# Nanobody variants against a Corynebacterium alkylhydroperoxidase

Target, alkylhydroperoxidase from Corynebacterium: MSIETSKTFQAAMMAADVASRGLSTRERLIVQITASRINGCTYCIDMHTEEAEDEGIDIAPVDAREELIVRFTEMGTRLADGADDAPIDEALSVLGEEDTANLIAAVAVINAWNRVGRLAGGCSSC

Starting nanobody, numbered sequentially along the chain: DVQLQASGGGSVQAGGSLRLSCVASQNVSSFPLLGWYRQVPGSQRERVALIFLFYIKYAGSVEGRFTISRDNAKNSIYLQMNNLKPEDSAVYYCRAQNKGDYWGQGTQVTVSS

Computed backbone of the complex, before any changes:
């Protein structure tokens, strides 16, 4: 059996997930897959890779904007490694305020899902 | 090993309903990822519905018409399909994932206009 979090936590996570979808589908999938690979959430990787395939999306970055999104996601996921704060100023310059805020939300929420997936879904004895 | 047995397919008129069942040989609560997929001959298998722990997602083409659910007591996963359309015709497969990746044998759904 997998570990079940509280109903109120589940509802809050679902609401945060919906609220974190301000980026385009392509950009959101870049964030989700990048963070999931770093965090080693195999379920998350499979789920989002499959969505990208269904949408005909190759998530390899194709321009400077998307390369920034990848770099921002990597740094925002590896915060404990002494993350460089330079990406915030660059993101504001390249993406603008609204999409920088959308990017922050997407990074935060996928990282939360990565933890839920790895911790709640990782029980080998369940 | 894990066995998944899919059933409940059949022929139905457009606008009708069907309920697919998938019985697992192990506790379905042991699988963080559960899903239903469908395939038309000559096409890639597509995901129809997904449960990831408490997260549920549908393909856009079926949202509002199909409902995925599970019953841990019966070790079963279900797909309730309402307002069926001819384009829903396919073989439907259930899937369960943990460290392994397991598929049911499929059940044919045929929707006639």
């Amino acid at each position: 059996m997998s570990i079940e979090t509280s109903k109120t936590f589940q509802a809050a996570m679902m609401a945060a997930d919906v609220a974190s979808r301000g980026l385009s589908t392509r950009e959101r999938l870049i964030v989700q897959i990048t963070a999931s690979r770093i965090n080693g959430c195999t379920y998350c990787i499979d789920m989002h890779t499959e969505e990208a395939e269904d949408e005909g999306i190759d998530i390899a970055p194709v321009d400077a904007r998307e390369e920034l999104i990848v770099r921002f996601t990597e740094m925002g996921t590896r915060l404990a490694d002494g993350a460089d704060d330079a990406p915030i100023d660059e993101a504001l310059s390249v993406l603008g305020e609204e999409d920088t805020a959308n990017l922050i939300a997407a990074v935060a929420v996928i990282n939360a899902w990565n933890r839920v997936g790895r911790l709640a879904g990782g029980c080998s004895s369940c | 090993d894990v066995q998944l047995q899919a059933s409940g397919g059949g022929s139905v008129q457009a606008g009708g309903s069907l309920r697919l069942s998938c019985v697992a040989s192990q506790n379905v609560s042991s699988f963080p990822l559960l899903g239903w997929y469908r395939q038309v001959p000559g096409s890639q298998r597509e995901r129809v519905a997904l449960i990831f722990l408490f997260y549920i997602k549908y393909a856009g083409s079926v949202e509002g018409r199909f409902t995925i659910s599970r019953d841990n007591a019966k070790n079963s996963i279900y797909l309730q399909m309402n307002n069926l359309k001819p384009e829903d015709s396919a073989v439907y497969y259930c899937r369960a994932q943990n460290k392994g990746d397991y598929w049911g044998q499929g059940t044919q759904v045929t929707v006639s206009s």

All structures and binding outcomes described here were computed, not measured.

## The CDR loops around target Y43 and M47

The first variant, S29N/L53V/K57E, was compared with the starting nanobody as the baseline. In CDR1, S29 had made backbone hydrogen bonds with target S2, while in CDR2, L53 had rested on target V116 and K57 had formed a salt bridge with target E51. As a result of these mutations, predicted affinity decreased sharply. The variant could not be placed reliably on the target, and the loss could not be assigned to one mutation.

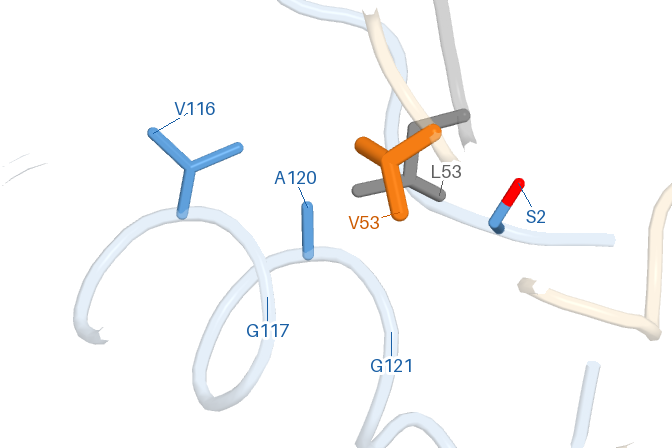
L53V near target V116, G117, A120 and G121, with the variant laid onto the baseline pose (old side chain gray, new side chain orange, target residues blue). Here and below, any dashes link polar atoms that lie close in one sampled model; the discussion ignores those that don't recur across predictions.

Y55L/Q97L/N98D altered CDR2 and CDR3. Y55 had lain against target M14, D17, M47 and W113, whereas Q97 only grazed Y43 and D46, and N98 only Y43. Much of the predicted affinity toward the target was lost, and no dependable pose emerged. Y55 had been the most engaged of these residues, so its replacement was a plausible cause.

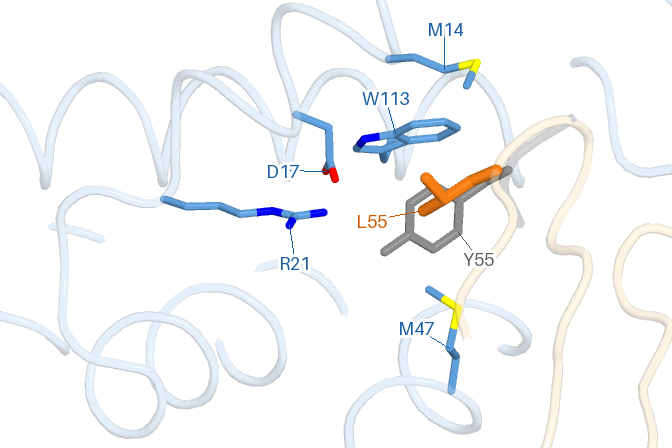
Y55L with target M14, D17, R21, M47 and W113.

P32L/Y55V/R95L changed a residue in each CDR. P32 had touched target Y43 and G121, Y55 had occupied the site beside W113, and R95 had paired with E50. The binder ended up binding far worse in the prediction, with its position unresolved. Leucine cannot replace the arginine's salt bridge, although the other mutations may have mattered as much.

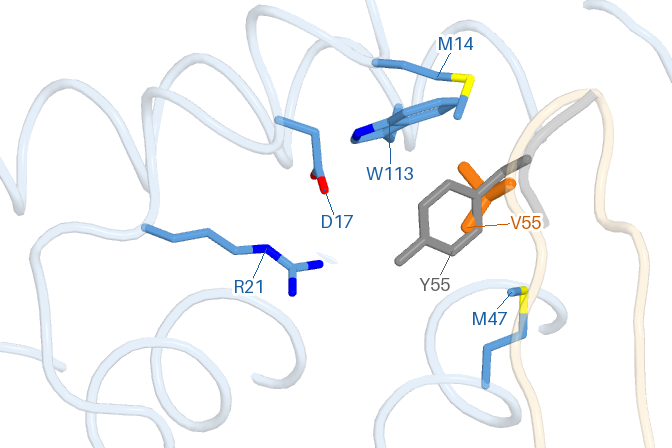
Y55V with target M14, D17, R21, M47 and W113.

In S29N/L33Y/I56T, the original S29 had bonded to target S2, L33 in CDR1 had contacted target Y43, and I56 in CDR2 had no persistent partner. Predicted affinity increased, and this variant became the baseline. N29 kept a backbone hydrogen bond to S2, Y33 reached both Y43 and M47, and T56 remained unengaged. Elsewhere, binder Q97 gained contact with target S124, while F52 lost target C44 and Y55 lost target M47. The broader reach of the tyrosine ring was the likeliest benefit, but it was not tested alone.

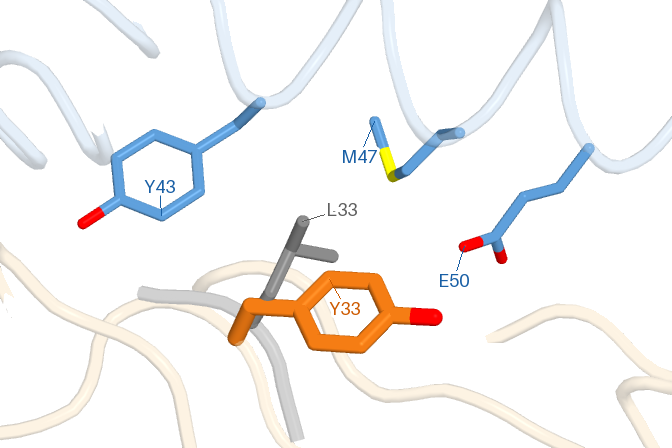
L33Y with target Y43, M47 and E50.

## CDR2 and the surface around target W113 and V116

L53K/F54V/Y55H replaced consecutive CDR2 residues. L53 had covered target V116, A120 and G121; F54 had nestled among Q10, M13, M14, W113 and V116; and Y55 had touched M14 and W113. Affinity toward the target was predicted to fall steeply, and no credible complex was obtained. A charge at 53 and smaller side chains at 54 and 55 probably suited this largely nonpolar surface poorly.

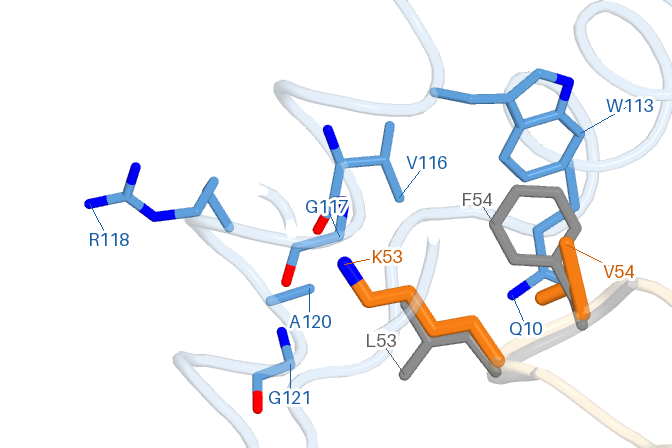
F54V and L53K laid onto the baseline pose, near target Q10, W113, V116, A120 and G121.

Y33F/F52L/Y55L concerned the aromatic residues Y33, which met target Y43 and M47, F52 in CDR2, which met Y43, M47 and G117, and Y55, beside M14 and W113. As for this combination, the binder was expected to bind far worse, and its pose was uncertain. Every replacement was hydrophobic, suggesting that nonpolar character was insufficient without the right shape or polar groups.

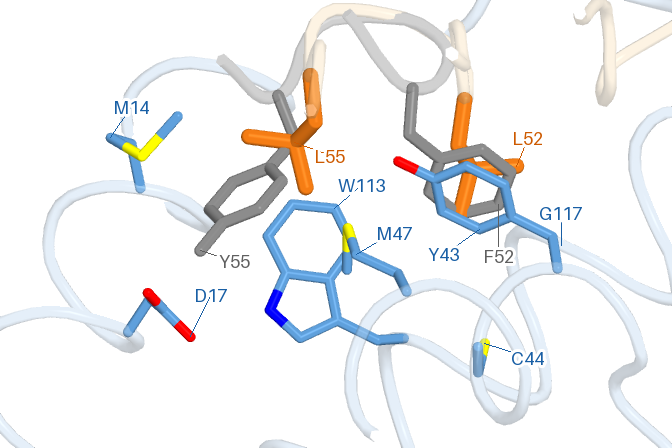
F52L and Y55L with target M14, Y43, M47, W113 and G117.

L53V was next examined alone, at the leucine spanning target V116, A120 and G121. As a result of the mutation, computed affinity decreased. V53 retained only V116. Its neighbours adjusted, with F52 gaining target C44, Y55 gaining M47 and F54 exchanging M14 for F9, while Q97 lost S124. Valine, a carbon shorter than leucine, seemed unable to reach the small residues at the end of the target helix.

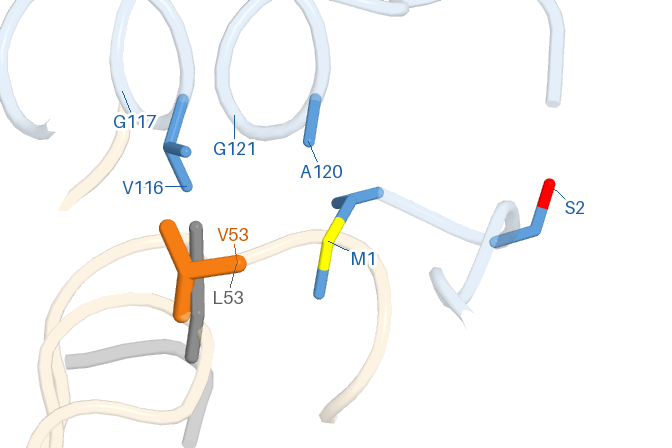
L53V with target V116, G117, A120 and G121.

K57E, also alone, reversed the charge of a lysine that formed a salt bridge with target E51 but lay close to the positive R21 and R28. Predicted affinity toward the target was lost to a large degree, and the variant had no trustworthy pose. In this baseline, replacing attraction to E51 with repulsion apparently outweighed any benefit near the arginines.

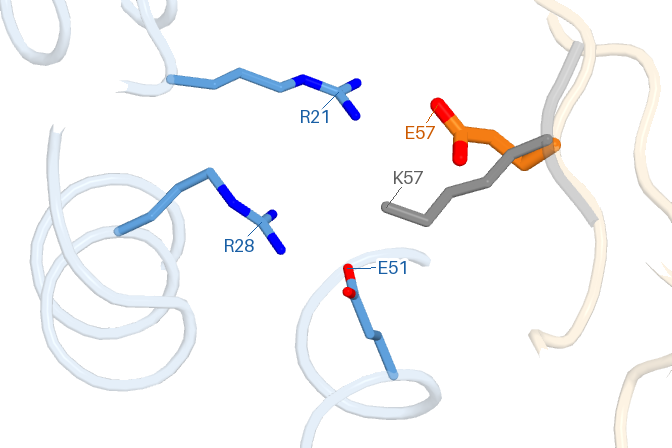
K57E laid onto the baseline pose, with target R21, R28 and E51.

Y33F/Y55F/R95K made conservative substitutions at Y33, against target Y43 and M47, at Y55, against M14 and W113, and at R95, paired with E50. The binder ended up with far weaker modelled binding and no settled orientation. The rings and the positive charge were preserved, so the tyrosine hydroxyls or the geometry of arginine may have mattered. The baseline contacts did not identify which.

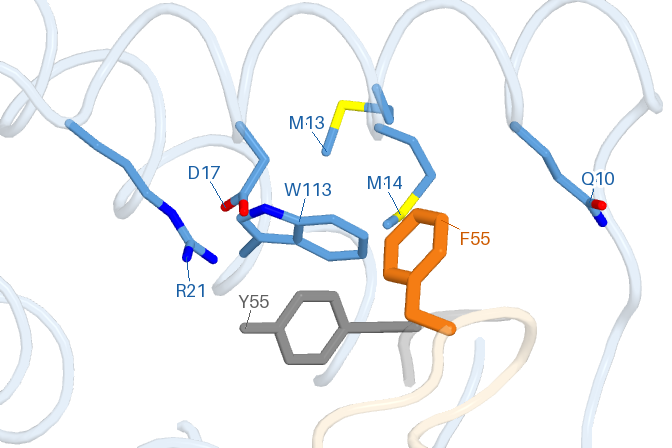
Y55F laid onto the baseline pose, near target M14, D17, R21 and W113.

F31W/F54I/Y55W combined a CDR1 mutation at F31, which only brushed target S2, with mutations at F54 and Y55, both bearing on M14 and W113. Predicted affinity decreased greatly, and no convincing pose was found. Isoleucine may have underfilled the site of F54, or either tryptophan may have been too bulky.

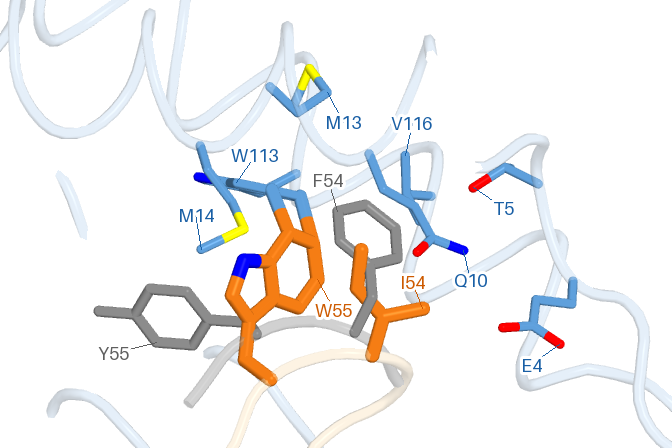
F54I and Y55W with target Q10, M13, M14, W113 and V116.

## The loops facing target D46, E50 and E51

In T56I/K57E/Q97R, T56 had no steady partner, K57 had been paired with target E51, and Q97 had lain against target Y43 and S124. Affinity toward the target was gained in the prediction, and the variant became the baseline. R97 contacted Y43 and formed a salt bridge with target D46. The restored I56 stayed unengaged, and E57 sat near the like charge of E51. Binder Y33 gained a hydrogen bond to target E50, framework R47 gained a backbone hydrogen bond with D54, and Y55 regained M47.

Arginine beside the acidic D46 offered the clearest explanation, although Q97R was not isolated. K57E had been strongly unfavorable alone, so its effect evidently depended on the accompanying residues.

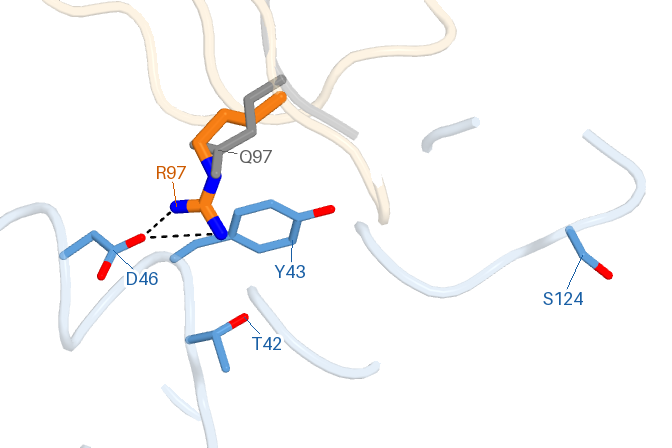
Q97R with target T42, Y43, D46 and S124.

S30T/F52K/R95H involved S30, a CDR1 residue in marginal contact with target M1, together with F52, against Y43, M47 and G117, and R95, paired with E50. As for these mutations, the binder was predicted to bind far worse and could not be positioned with confidence. Lysine would bring charge into a nonpolar site, and the shorter, mostly neutral histidine would be a poor partner for E50.

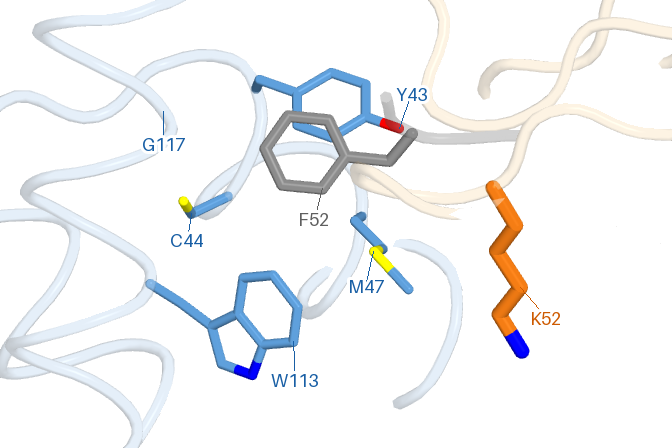
F52K with target Y43, C44, M47, W113 and G117.

Y33L/F52W/L53V replaced Y33, which touched target Y43 and hydrogen-bonded to E50, F52, which touched Y43, M47 and G117, and L53, which touched V116 and A120. Computed affinity decreased sharply. L33 contacted Y43 and M47 but could not bond to E50, W52 extended to target C41, C44 and W113, and V53 only skimmed its site. Binder F54 again exchanged M14 for F9, Y55 lost M47, and R47 lost its bond with D54. The larger ring may have displaced its neighbours, and its extra contacts did not rescue the combination.

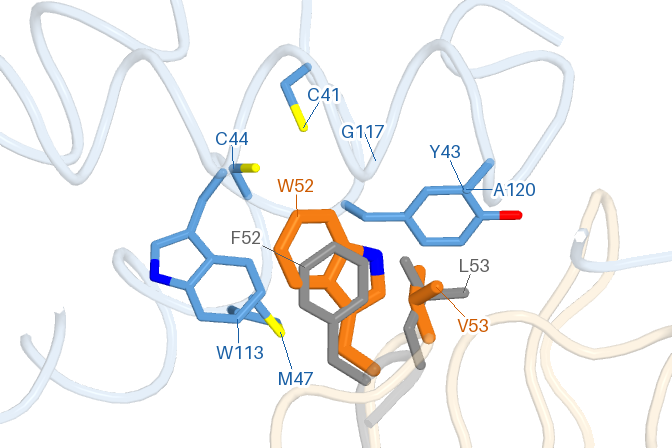
F52W and L53V with target C41, Y43, C44, M47, W113, G117 and A120.

N29Y/P32L/Y33E was confined to CDR1, where N29 had bonded to target S2, P32 had met Y43 and G121, and Y33 had engaged Y43 and E50. Much of the expected affinity toward the target was lost, leaving no reliable pose. A glutamate at 33 would probably repel E50, and removing the proline may have loosened the loop.

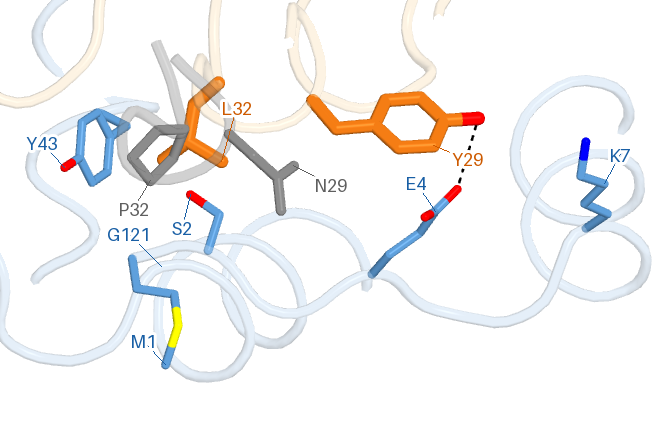
P32L and N29Y with target M1, S2, Y43 and G121.

Y33R/Y55Q/R97T replaced Y33, beside target Y43 and E50, along with Y55, which contacted M14, M47 and W113 and now hydrogen-bonded to R21, and R97, the partner of D46. The binder ended up binding far worse in the model, with no well-defined placement. Losing two rings and the D46 salt bridge together could account for this, though their shares were unknown.

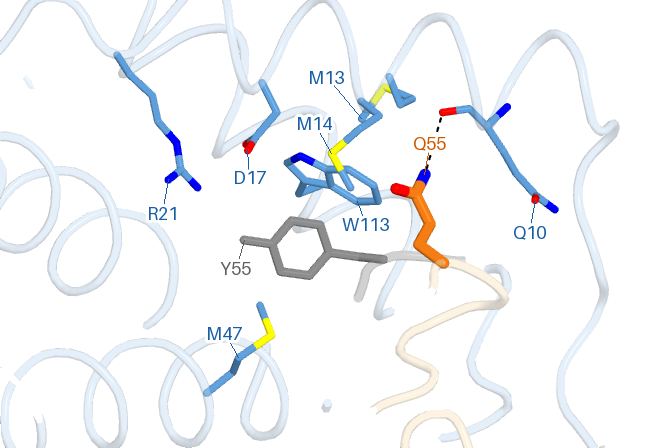
Y55Q with target M14, D17, R21, M47 and W113.

## CDR2 beside target V116 and D17

L53V was tested alone again, in a baseline where the leucine contacted target V116 and A120. As a result, predicted affinity decreased. V53 kept V116 but lost A120, and binder F54 picked up target F9. The same result in two backgrounds supported the inference that this position needed the reach of leucine.

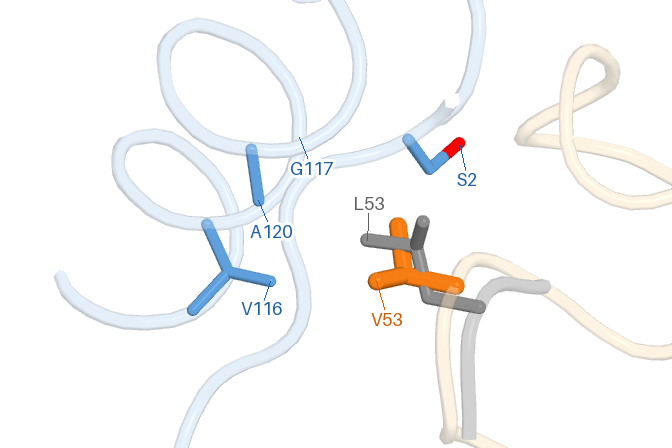
L53V with target S2, V116, G117 and A120.

Y55R replaced only the tyrosine that lay against target M14, M47 and W113 and hydrogen-bonded to R21. Predicted affinity toward the target was gained, and the variant became the baseline. R55 gave up M14 but kept M47 and W113, and formed a salt bridge with target D17 despite the nearby positive R21. Binder Y33 gained a hydrogen bond to the backbone of target M47, and E57 now lay near D17 instead of E51.

Arginine probably suited this mixed site because its long side chain could lie along nonpolar residues while delivering a charge to D17. None of the earlier replacements at 55 offered that pairing, but all had come with other mutations and could not be judged individually.

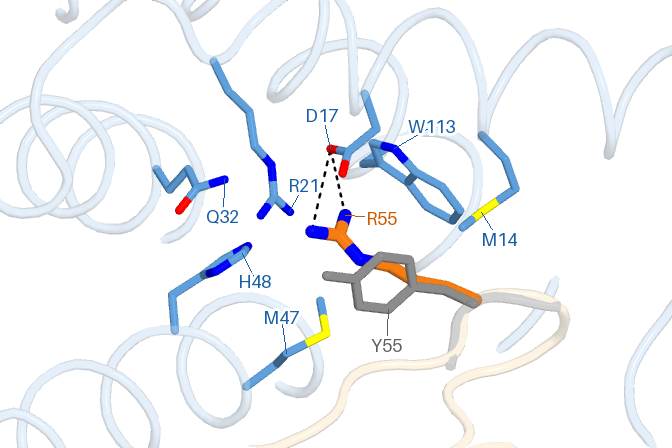
Y55R with target M14, D17, R21, M47 and W113.

## The interface as a whole

The best design carried S29N/L33Y/Y55R/K57E/Q97R. It was predicted to bind far better than the starting nanobody, with a confidently modelled interface.

Final nanobody: DVQLQASGGGSVQAGGSLRLSCVASQNVNSFPYLGWYRQVPGSQRERVALIFLFRIEYAGSVEGRFTISRDNAKNSIYLQMNNLKPEDSAVYYCRARNKGDYWGQGTQVTVSS

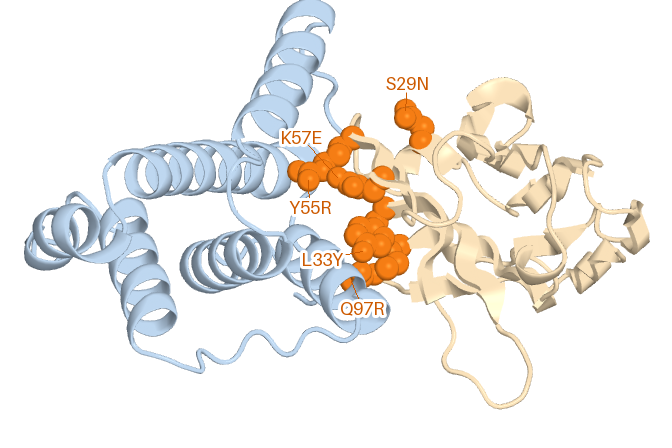
The final complex, with the target pale blue, the binder pale orange and the side chains that differ from the start shown as orange spheres.

The predictions favored a closely fitted hydrophobic centre in CDR2, with F52 against target Y43, C44, M47 and G117, L53 across V116, A120 and G121, and F54 among Q10, M13, M14, W113 and V116. The preference for leucine over valine at 53 was shown directly, whereas the phenylalanines were only replaced in combinations. In CDR1, the favored design kept P32 against target Y43 and G121 and an N29 backbone bond to S2. Tyrosine at 33 supplied both a ring for Y43 and M47 and a hydroxyl for E50.

Around this centre, the predictions favored arginines facing the target's acidic residues: R55 with D17, R97 with D46, and R95 and framework R47 with E50. Binder Y37 and L50, never varied, added a hydrogen bond to E50 and contact with M47, respectively. Position 57 depended on context, since glutamate paired with target R21 in the final model but had been disfavored as a lone mutation. The predictions argued against shortening L53, and against combinations that shrank, enlarged or charged the hydrophobic centre or replaced the arginines at 95 and 97.